Side-chain replacements in a minibinder against bis(5'-nucleosyl)-tetraphosphatase

The target was the asymmetrical bis(5'-nucleosyl)-tetraphosphatase from Planctomycetia.

Target sequence: MGKDSEPIRAAGVLLFRQTPGREFLLMRHPDRWDLPKGHLEPGESEEQAALRELEEETGIPREAVRLDPRFRYESRYEVRPRRQPNRWVPKVLAIFLGELVEPHEVHVTEHDSYRWWPWPPQASIQKMAIDPLLKAVADYWQEPLRWGESDGEDLHEDRR

Starting binder sequence: MEFEDVKRAFLEGKYAEFAESLDPTRREGFEIILERKYEETGDEAEVERLVEKFFDRHDAVIYR

Predicted structure:
Amino acid sequence: MGKDSEPIRAAGVLLFRQTPGREFLLMRHPDRWDLPKGHLEPGESEEQAALRELEEETGIPREAVRLDPRFRYESRYEVRPRRQPNRWVPKVLAIFLGELVEPHEVHVTEHDSYRWWPWPPQASIQKMAIDPLLKAVADYWQEPLRWGESDGEDLHEDRR
Amino acid sequence: MEFEDVKRAFLEGKYAEFAESLDPTRREGFEIILERKYEETGDEAEVERLVEKFFDRHDAVIYR
């Protein structure tokens, strides 16, 4: 029981590039999108862990990424670790904004695939874990997201 | 010792079943990351630790 009340700490990067427009990187699992992230190792800062996990999961070297020192998104929730299946453990996930300072390929290691998404996204991507993060980034950049406005596409169907 | 010898020892030896279970794209990604770790550290133990993390942590980074 001792230190089991301590939260699992994880960190990740929402990585942006500009070529030709602004895009962000998401990784694909069979049933969801996610971002590069993982648990902190002993002695790591959150930023160090975020960049290390980005490199381990995508092959993008940490030297090619500049983190925004003013942005930190935090998500707190509970998980059931594989080694403690009868116990809910608190988890703290810190997400940073990163910018690629040079082109790099993505090499998946843990994920099925990846996608560079245009910013702003034209519609909701994933209500859990992704959309709230994107809204926080939009608020930080003062660039509001207007999901639902794309519903005007039904106006083109009246020509049949 | 060259990285190719280290790679063979782990991916054709101790972790061969794991390595065989990966599709070619993930296998290539793994090899790139392992090679970078070896270039950075010169240390087989660090490479093995990274292989073990990938082997053990696939589900540990599940995001909900």

All structures and binding outcomes described here came from computed models, and none was measured.

The first mutant changed D to Q at position 56, in the binder's third helix, where the aspartate only grazed the target's R82 and R83. Relative to the starting design, the replacement was predicted to be neutral. The glutamine made no lasting contact, which suggested that the nearby arginines had offered the aspartate little. The starting design remained the current lead.

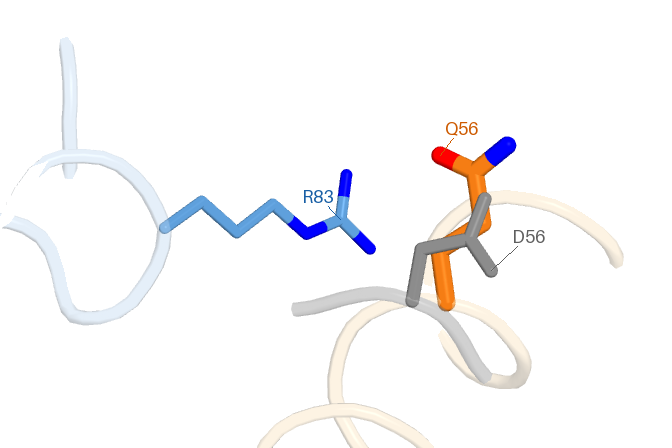
D to Q at binder position 56 near the target's R83, with the old side chain in gray, the new one in orange and the target in blue. Dashes in these pictures mark polar contacts in a single prediction; the description keeps to bonds found in a majority of the models.

At the binder's C terminus, R to H at position 64 replaced a loop residue that had no stable contact with the target. This was predicted to be tolerated, with no real gain, and was not kept. The modelled binder shifted, but the histidine stayed as uninvolved as the arginine.

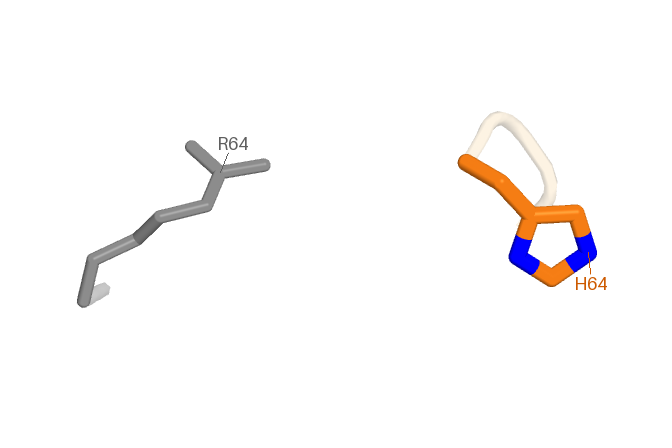
R to H at position 64, with the old binder laid onto the new pose and no target residue close enough to draw.

In the second helix, the binder's R36 donated a hydrogen bond to the backbone of the target's G59. R to E at position 36 was predicted to be deleterious and was discarded. The mutant could not be placed reliably on the target, so its contacts were unknown. A carboxylate cannot ordinarily donate such a bond, however, and the target's nearby E55 may have repelled it.

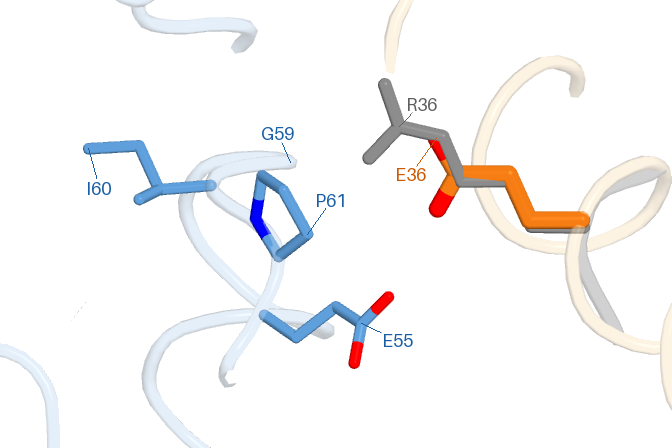
R to E at position 36, laid onto the earlier pose beside the target's E55, G59, I60 and P61.

Earlier in the same helix, T to K at position 25 lengthened a side chain that had only brushed the target's V108. The replacement was predicted to be beneficial, and this mutant became the current lead. The lysine lay against V108 and formed a hydrogen bond to the backbone of the target's D112. The binder also shifted, and its R26 traded a backbone hydrogen bond with the target's H111 for one with T109. Lysine probably suited the site because its hydrocarbon stem could cover the valine while its amino group reached a polar partner.

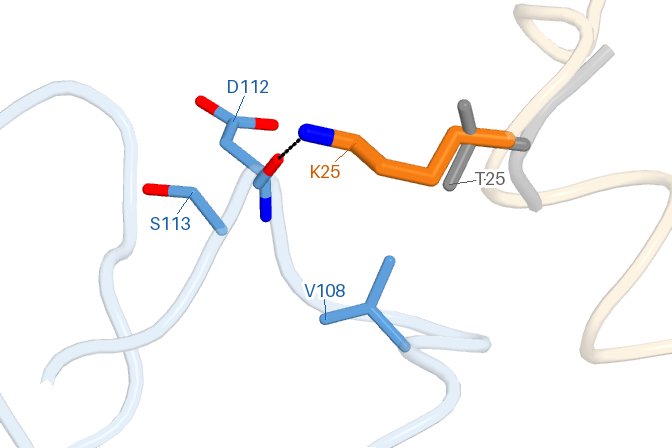
T to K at position 25, with the target's V108, D112 and S113.

The next mutant changed K to E at position 25, replacing the lysine that touched the target's V108 and D112. The charge reversal was predicted to be damaging, so the lysine stayed. Glutamate still rested on V108 but lost the bond to D112. The binder's R26 returned from the target's T109 to H111, and its D59 lost contact with the target's R82. Covering the valine was apparently insufficient without a donor, and a negative charge was probably unwelcome so close to an aspartate.

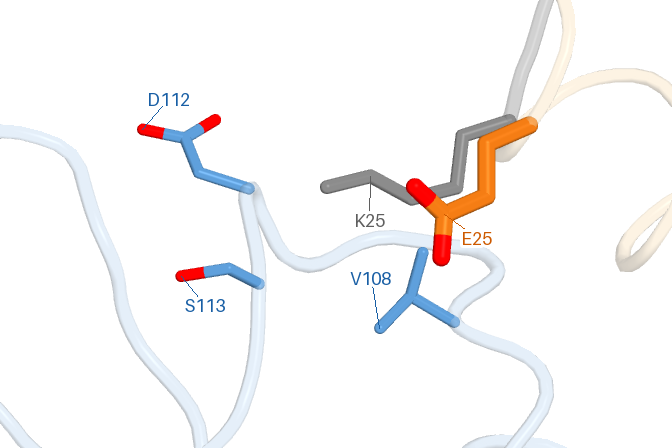
K to E at position 25, with the target's V108, D112 and S113.

R to S at position 36 put a small, uncharged residue in place of the arginine bonded to the backbone of the target's G59. Against the current lead, this was predicted to be deleterious, and R36 was retained. In a shifted pose, the serine merely skimmed the target's E55, although the binder's R26 gained contact with the target's D112. Since serine brought no negative charge, the two results at position 36 together pointed to the value of arginine's long reach and its donor groups.

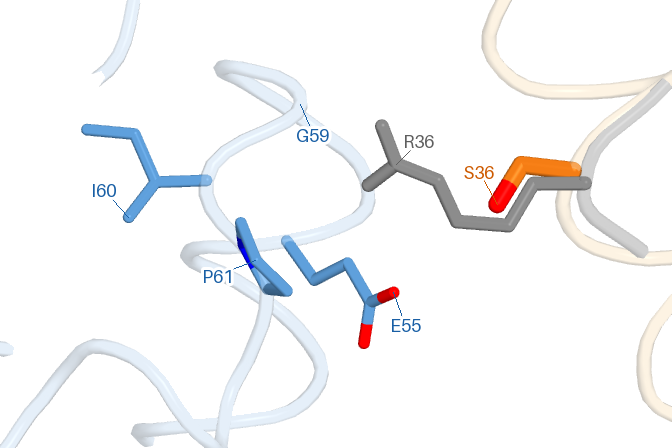
R to S at position 36, with the target's E55, G59, I60 and P61.

In the third helix, the binder's R57 formed salt bridges with the target's E53, E57 and E110 and also leaned on E110. A mutant with R to E at position 57 was predicted to be damaging and was dropped. The new carboxylate sat close to those of the target's E53 and E110. Attraction to an acidic cluster had most likely turned into repulsion.

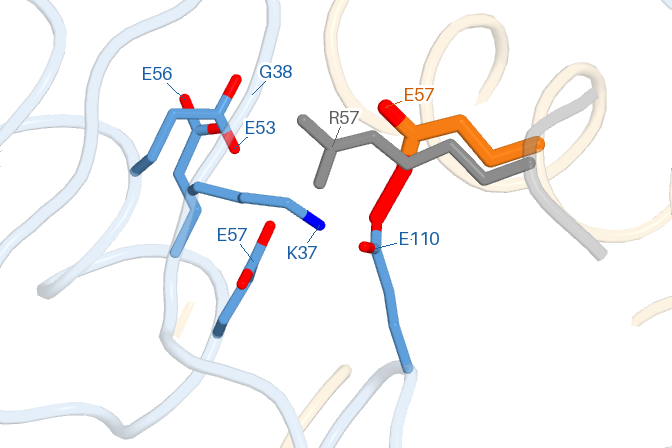
R to E at position 57, with the target's K37, G38, E53, E56, E57 and E110.

L to M at position 50, also in the third helix, altered a side chain that rested against the target's E56. The replacement was predicted to be deleterious, and leucine was kept. Methionine still touched E56, and the binder's R57 gained a salt bridge to it. However, the binder's F54 lost contact with that glutamate, and its K53 lost a salt bridge to the target's E53. The compact, branched leucine may have supported the neighboring side chains better than a longer, flexible residue could.

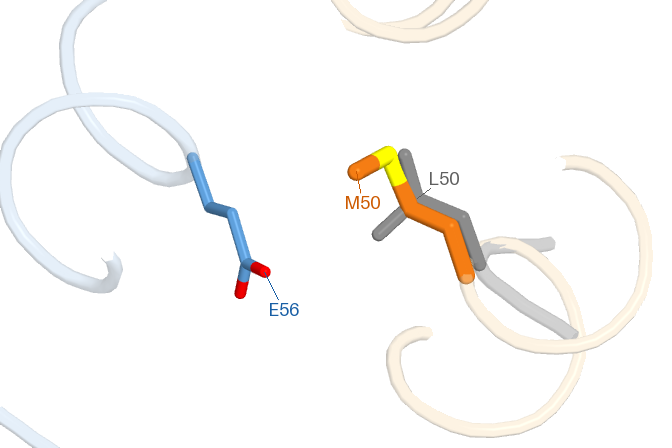
L to M at position 50, with the target's E56.

The binder's G29, in the second helix, made only glancing contact with the target's H107, V108 and T109. G to S at position 29 was predicted to be damaging and was not carried forward. The serine touched H107 and hydrogen-bonded to it, but the binder moved. Its K25, I32 and D59 lost their contacts with the target's V108, H107 and R82, respectively, while its R26, I33 and R36 gained contacts with H111, G59 and E55. Glycine probably allowed the helix to lie close to the target's loop, so that even a small side chain forced a rearrangement.

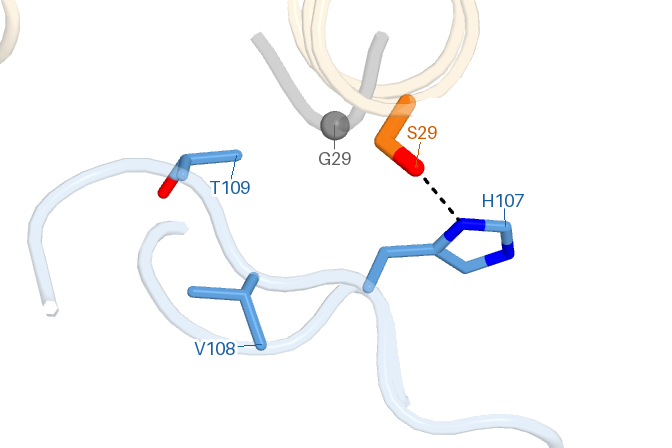
G to S at position 29, with the target's H107, V108 and T109.

F to Y at position 54 added a hydroxyl to a third-helix ring that lay against the target's E56 and T109. The prediction was that this would be deleterious, and the current lead stood. Tyrosine kept the contact with T109 and hydrogen-bonded to the backbone of E56, but no longer nestled against that residue. The binder's R57 and D59 lost close contact with the target's E110 and R82, and its R26 switched from T109 to H111. The new bond apparently did not repay the disturbance of making room for the hydroxyl.

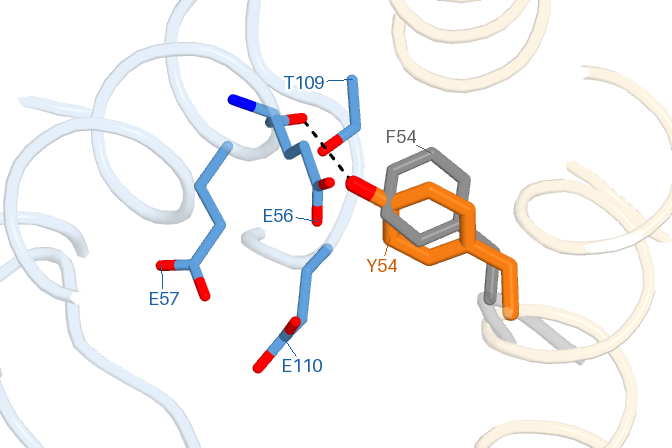
F to Y at position 54, with the target's E56, E57, T109 and E110.

In the second helix, the binder's I33 also rested on the target's E56. I to S at position 33 was predicted to be damaging and was set aside. The serine formed hydrogen bonds with the target's H107 and the backbone of E56. The binder's K37 gained a salt bridge to E56, and its R57 bonded to the backbone of the target's K37. These polar additions seemed unable to make up for the lost nonpolar surface, perhaps because hydrogen bonds at an interface largely replace ones already made with water.

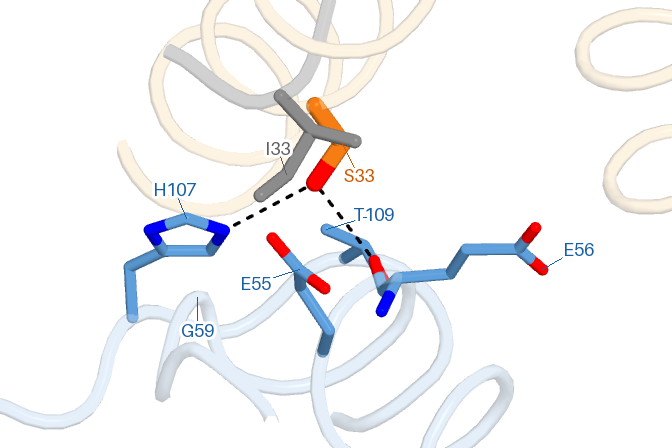
I to S at position 33, with the target's E55, E56, G59, H107 and T109.

Y to F at position 63 removed the hydroxyl from a residue in the binder's C-terminal loop that scarcely reached the target's R80. This was predicted to be neutral, and the current lead was unchanged. Phenylalanine had no persistent partner, and the binder's D59 lost contact with the target's R82. That loss had also appeared in several poorer mutants, but its harmlessness here suggested that it had not been their main problem.

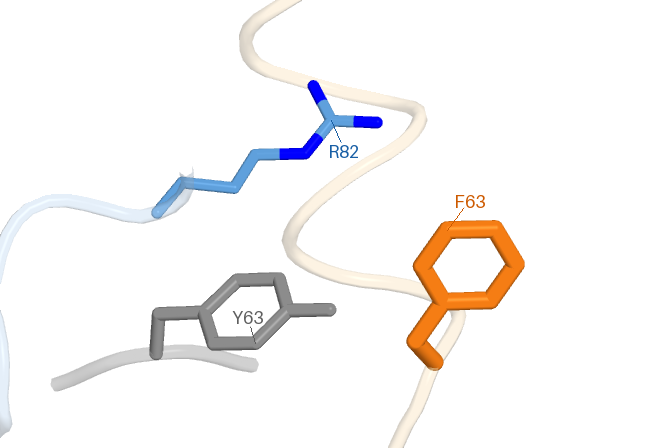
Y to F at position 63, with the old binder laid onto the new pose near the target's R82.

I to L at position 33 changed the branching of the side chain that sat on the target's E56. The replacement was predicted to be advantageous, and the mutant, carrying both K25 and L33, became the current lead. Leucine spanned the target's E55 as well as E56. As the pose adjusted, the binder's R57 exchanged its salt bridge with the target's E57 for one with E56, its K53 lost the bridge to the target's E53, and its R26 moved from T109 to H111. Glutamates have hydrocarbon stems beneath their charged tips, and leucine probably covered these better than either isoleucine or serine.

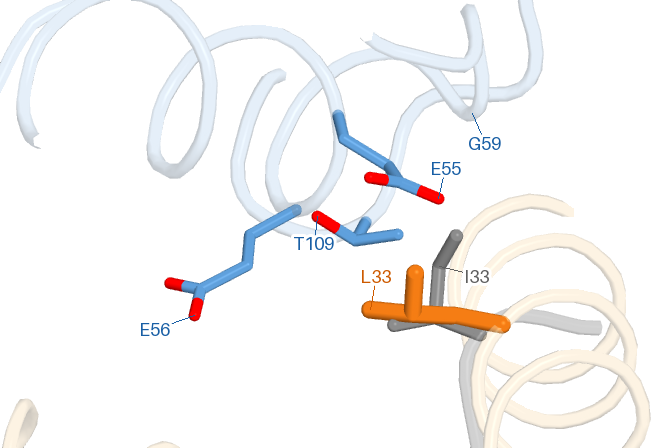
I to L at position 33, with the target's E55, E56, G59 and T109.

The binder's K53, in the third helix, formed salt bridges with the target's E41 and E56 and lay along E56, close to the like-charged R52. K to Q at position 53 was predicted to be severely damaging and was rejected. No dependable bound arrangement emerged. Glutamine is polar and fairly long but uncharged, so the result suggested that pairing with the glutamates far outweighed any repulsion from the target's arginine.

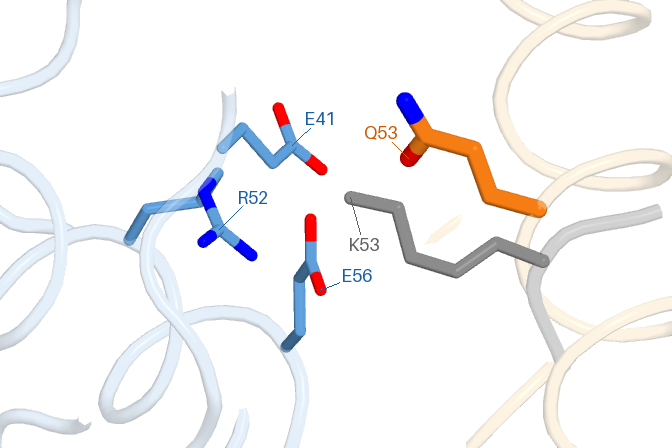
K to Q at position 53, with the target's E41, R52 and E56.

One helical turn away, L to R at position 50 replaced the leucine lying on the target's E56 with a cation. This was predicted to be strongly deleterious, and L50 stayed. The mutant's placement was too uncertain for contacts to be assigned. Arginine might have crowded the binder's K53 or approached the target's R52. Taken with the methionine result, it implied that leucine's size and shape mattered here, even beside an acidic residue.

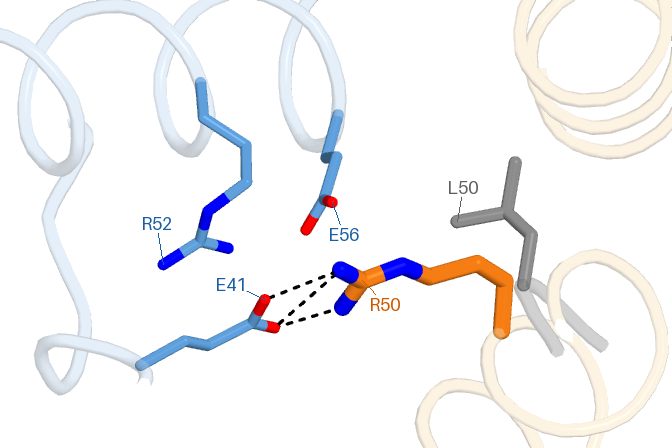
L to R at position 50, with the target's E41, R52 and E56.

K to D at position 53 substituted a short acid for the lysine that bridged the target's E41 and E56. The mutant was predicted to be highly damaging and was not adopted. It too lacked a trustworthy pose. Aspartate could have been repelled by both glutamates, but the large loss with glutamine suggested that removing the lysine was explanation enough.

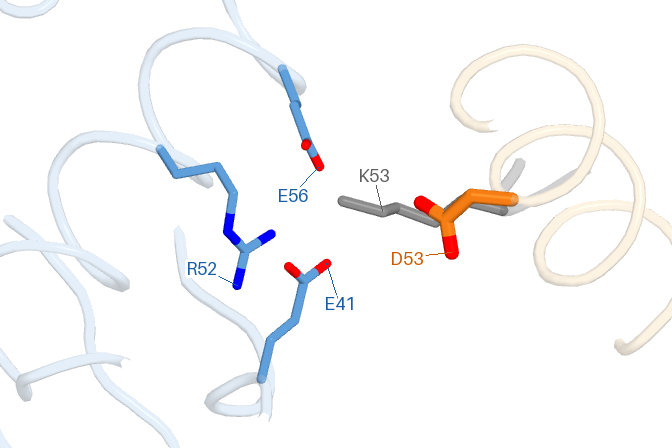
K to D at position 53, with the target's E41, R52 and E56.

In the current lead, the binder's R57 paired with the target's E53, E56 and E110 and pressed against E110, with the target's R52 nearby. R to Y at position 57 was predicted to be strongly deleterious, so arginine was retained. The ring kept the contact with E110, but the salt bridges disappeared, and the binder's R26 no longer rested on E110. As with glutamate at this position, the likely cause was the loss of a positive charge among the target's acids.

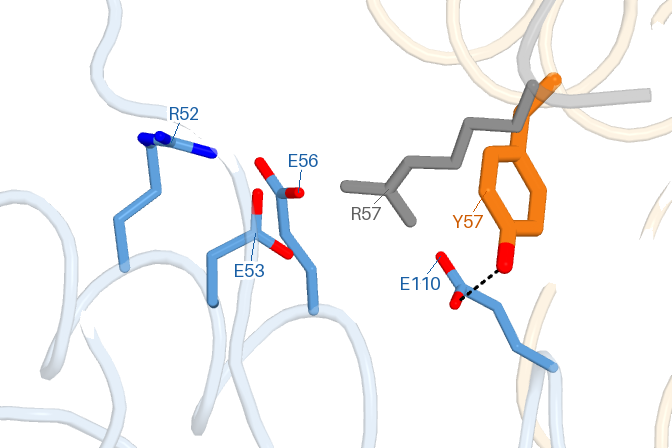
R to Y at position 57, with the target's R52, E53, E56 and E110.

G to Q at position 29 introduced a long polar side chain where glycine had just skirted the target's H107, V108 and T109. The replacement was predicted to be severely damaging, and glycine remained. The model gave no convincing placement of the binder. A larger penalty for glutamine than for serine was consistent with there being very little room between the helix and the loop.

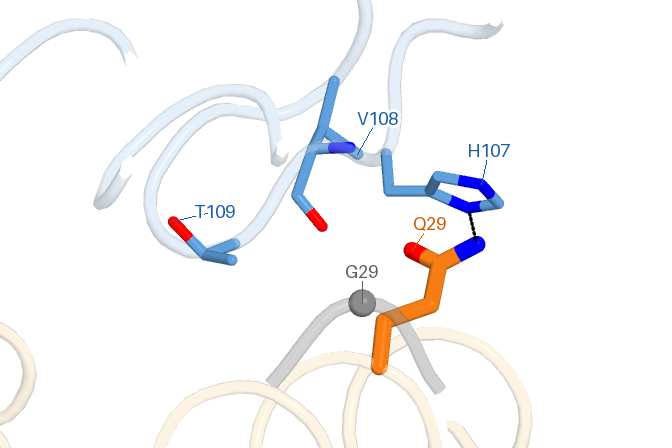
G to Q at position 29, with the target's H107, V108 and T109.

In the second helix, the binder's R26 lay across the target's T109, E110 and H111, hydrogen-bonded to the backbones of E110 and H111, and formed a salt bridge with D112. R to N at position 26 was predicted to be beneficial, and this mutant became the current lead. Asparagine kept the contacts with T109 and E110 and the bond to H111, while giving up the rest. The binder's K25 now also settled against the target's D112. The shorter amide may have held the loop at less cost in flexibility while leaving room for the lysine, although the contacts alone did not fully explain the gain.

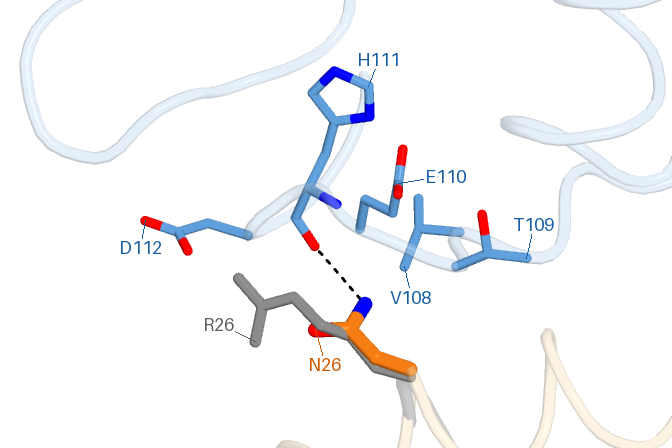
R to N at position 26, with the target's V108, T109, E110, H111 and D112.

That mutant was the best design overall. It combined T to K at position 25, R to N at position 26 and I to L at position 33, and it was predicted to bind far better than the starting design, with a confidently modelled interface.

Final binder sequence: MEFEDVKRAFLEGKYAEFAESLDPKNREGFEILLERKYEETGDEAEVERLVEKFFDRHDAVIYR

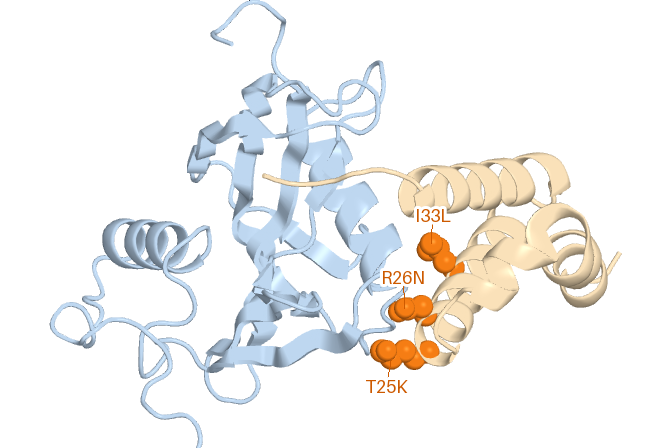
The final complex, with the target in pale blue, the binder in pale orange and the side chains that differ from the start as orange spheres.

The predictions favored a binder that met two features of this target. One was the acidic surface around the target's E41, E53, E55, E56 and E110. It called for long cations at binder positions 53 and 57, and for arginine at position 36, which reached the backbone of the target's G59 and, in the best design, paired with E55. It also called for well-fitted nonpolar side chains around the target's E56: leucine at binder positions 33 and 50, and phenylalanine at 54.

The other feature was the target's stretch from H107 to D112. Here the predictions favored lysine at binder position 25 and asparagine at 26, both bonding to the target's backbone, and glycine at 29 to permit a close approach. The binder's I32 rested on the target's H107 but was never varied. The replacements at binder positions 56, 63 and 64 made little difference.

The predictions argued against acids at binder positions 25, 36, 53 and 57, uncharged substitutes at 36, 53 and 57, longer side chains at 50, and added bulk at 29. They also disfavored hydroxyls at positions 29, 33 and 54, where each new hydrogen bond came with a loss of close packing and a poorer predicted result.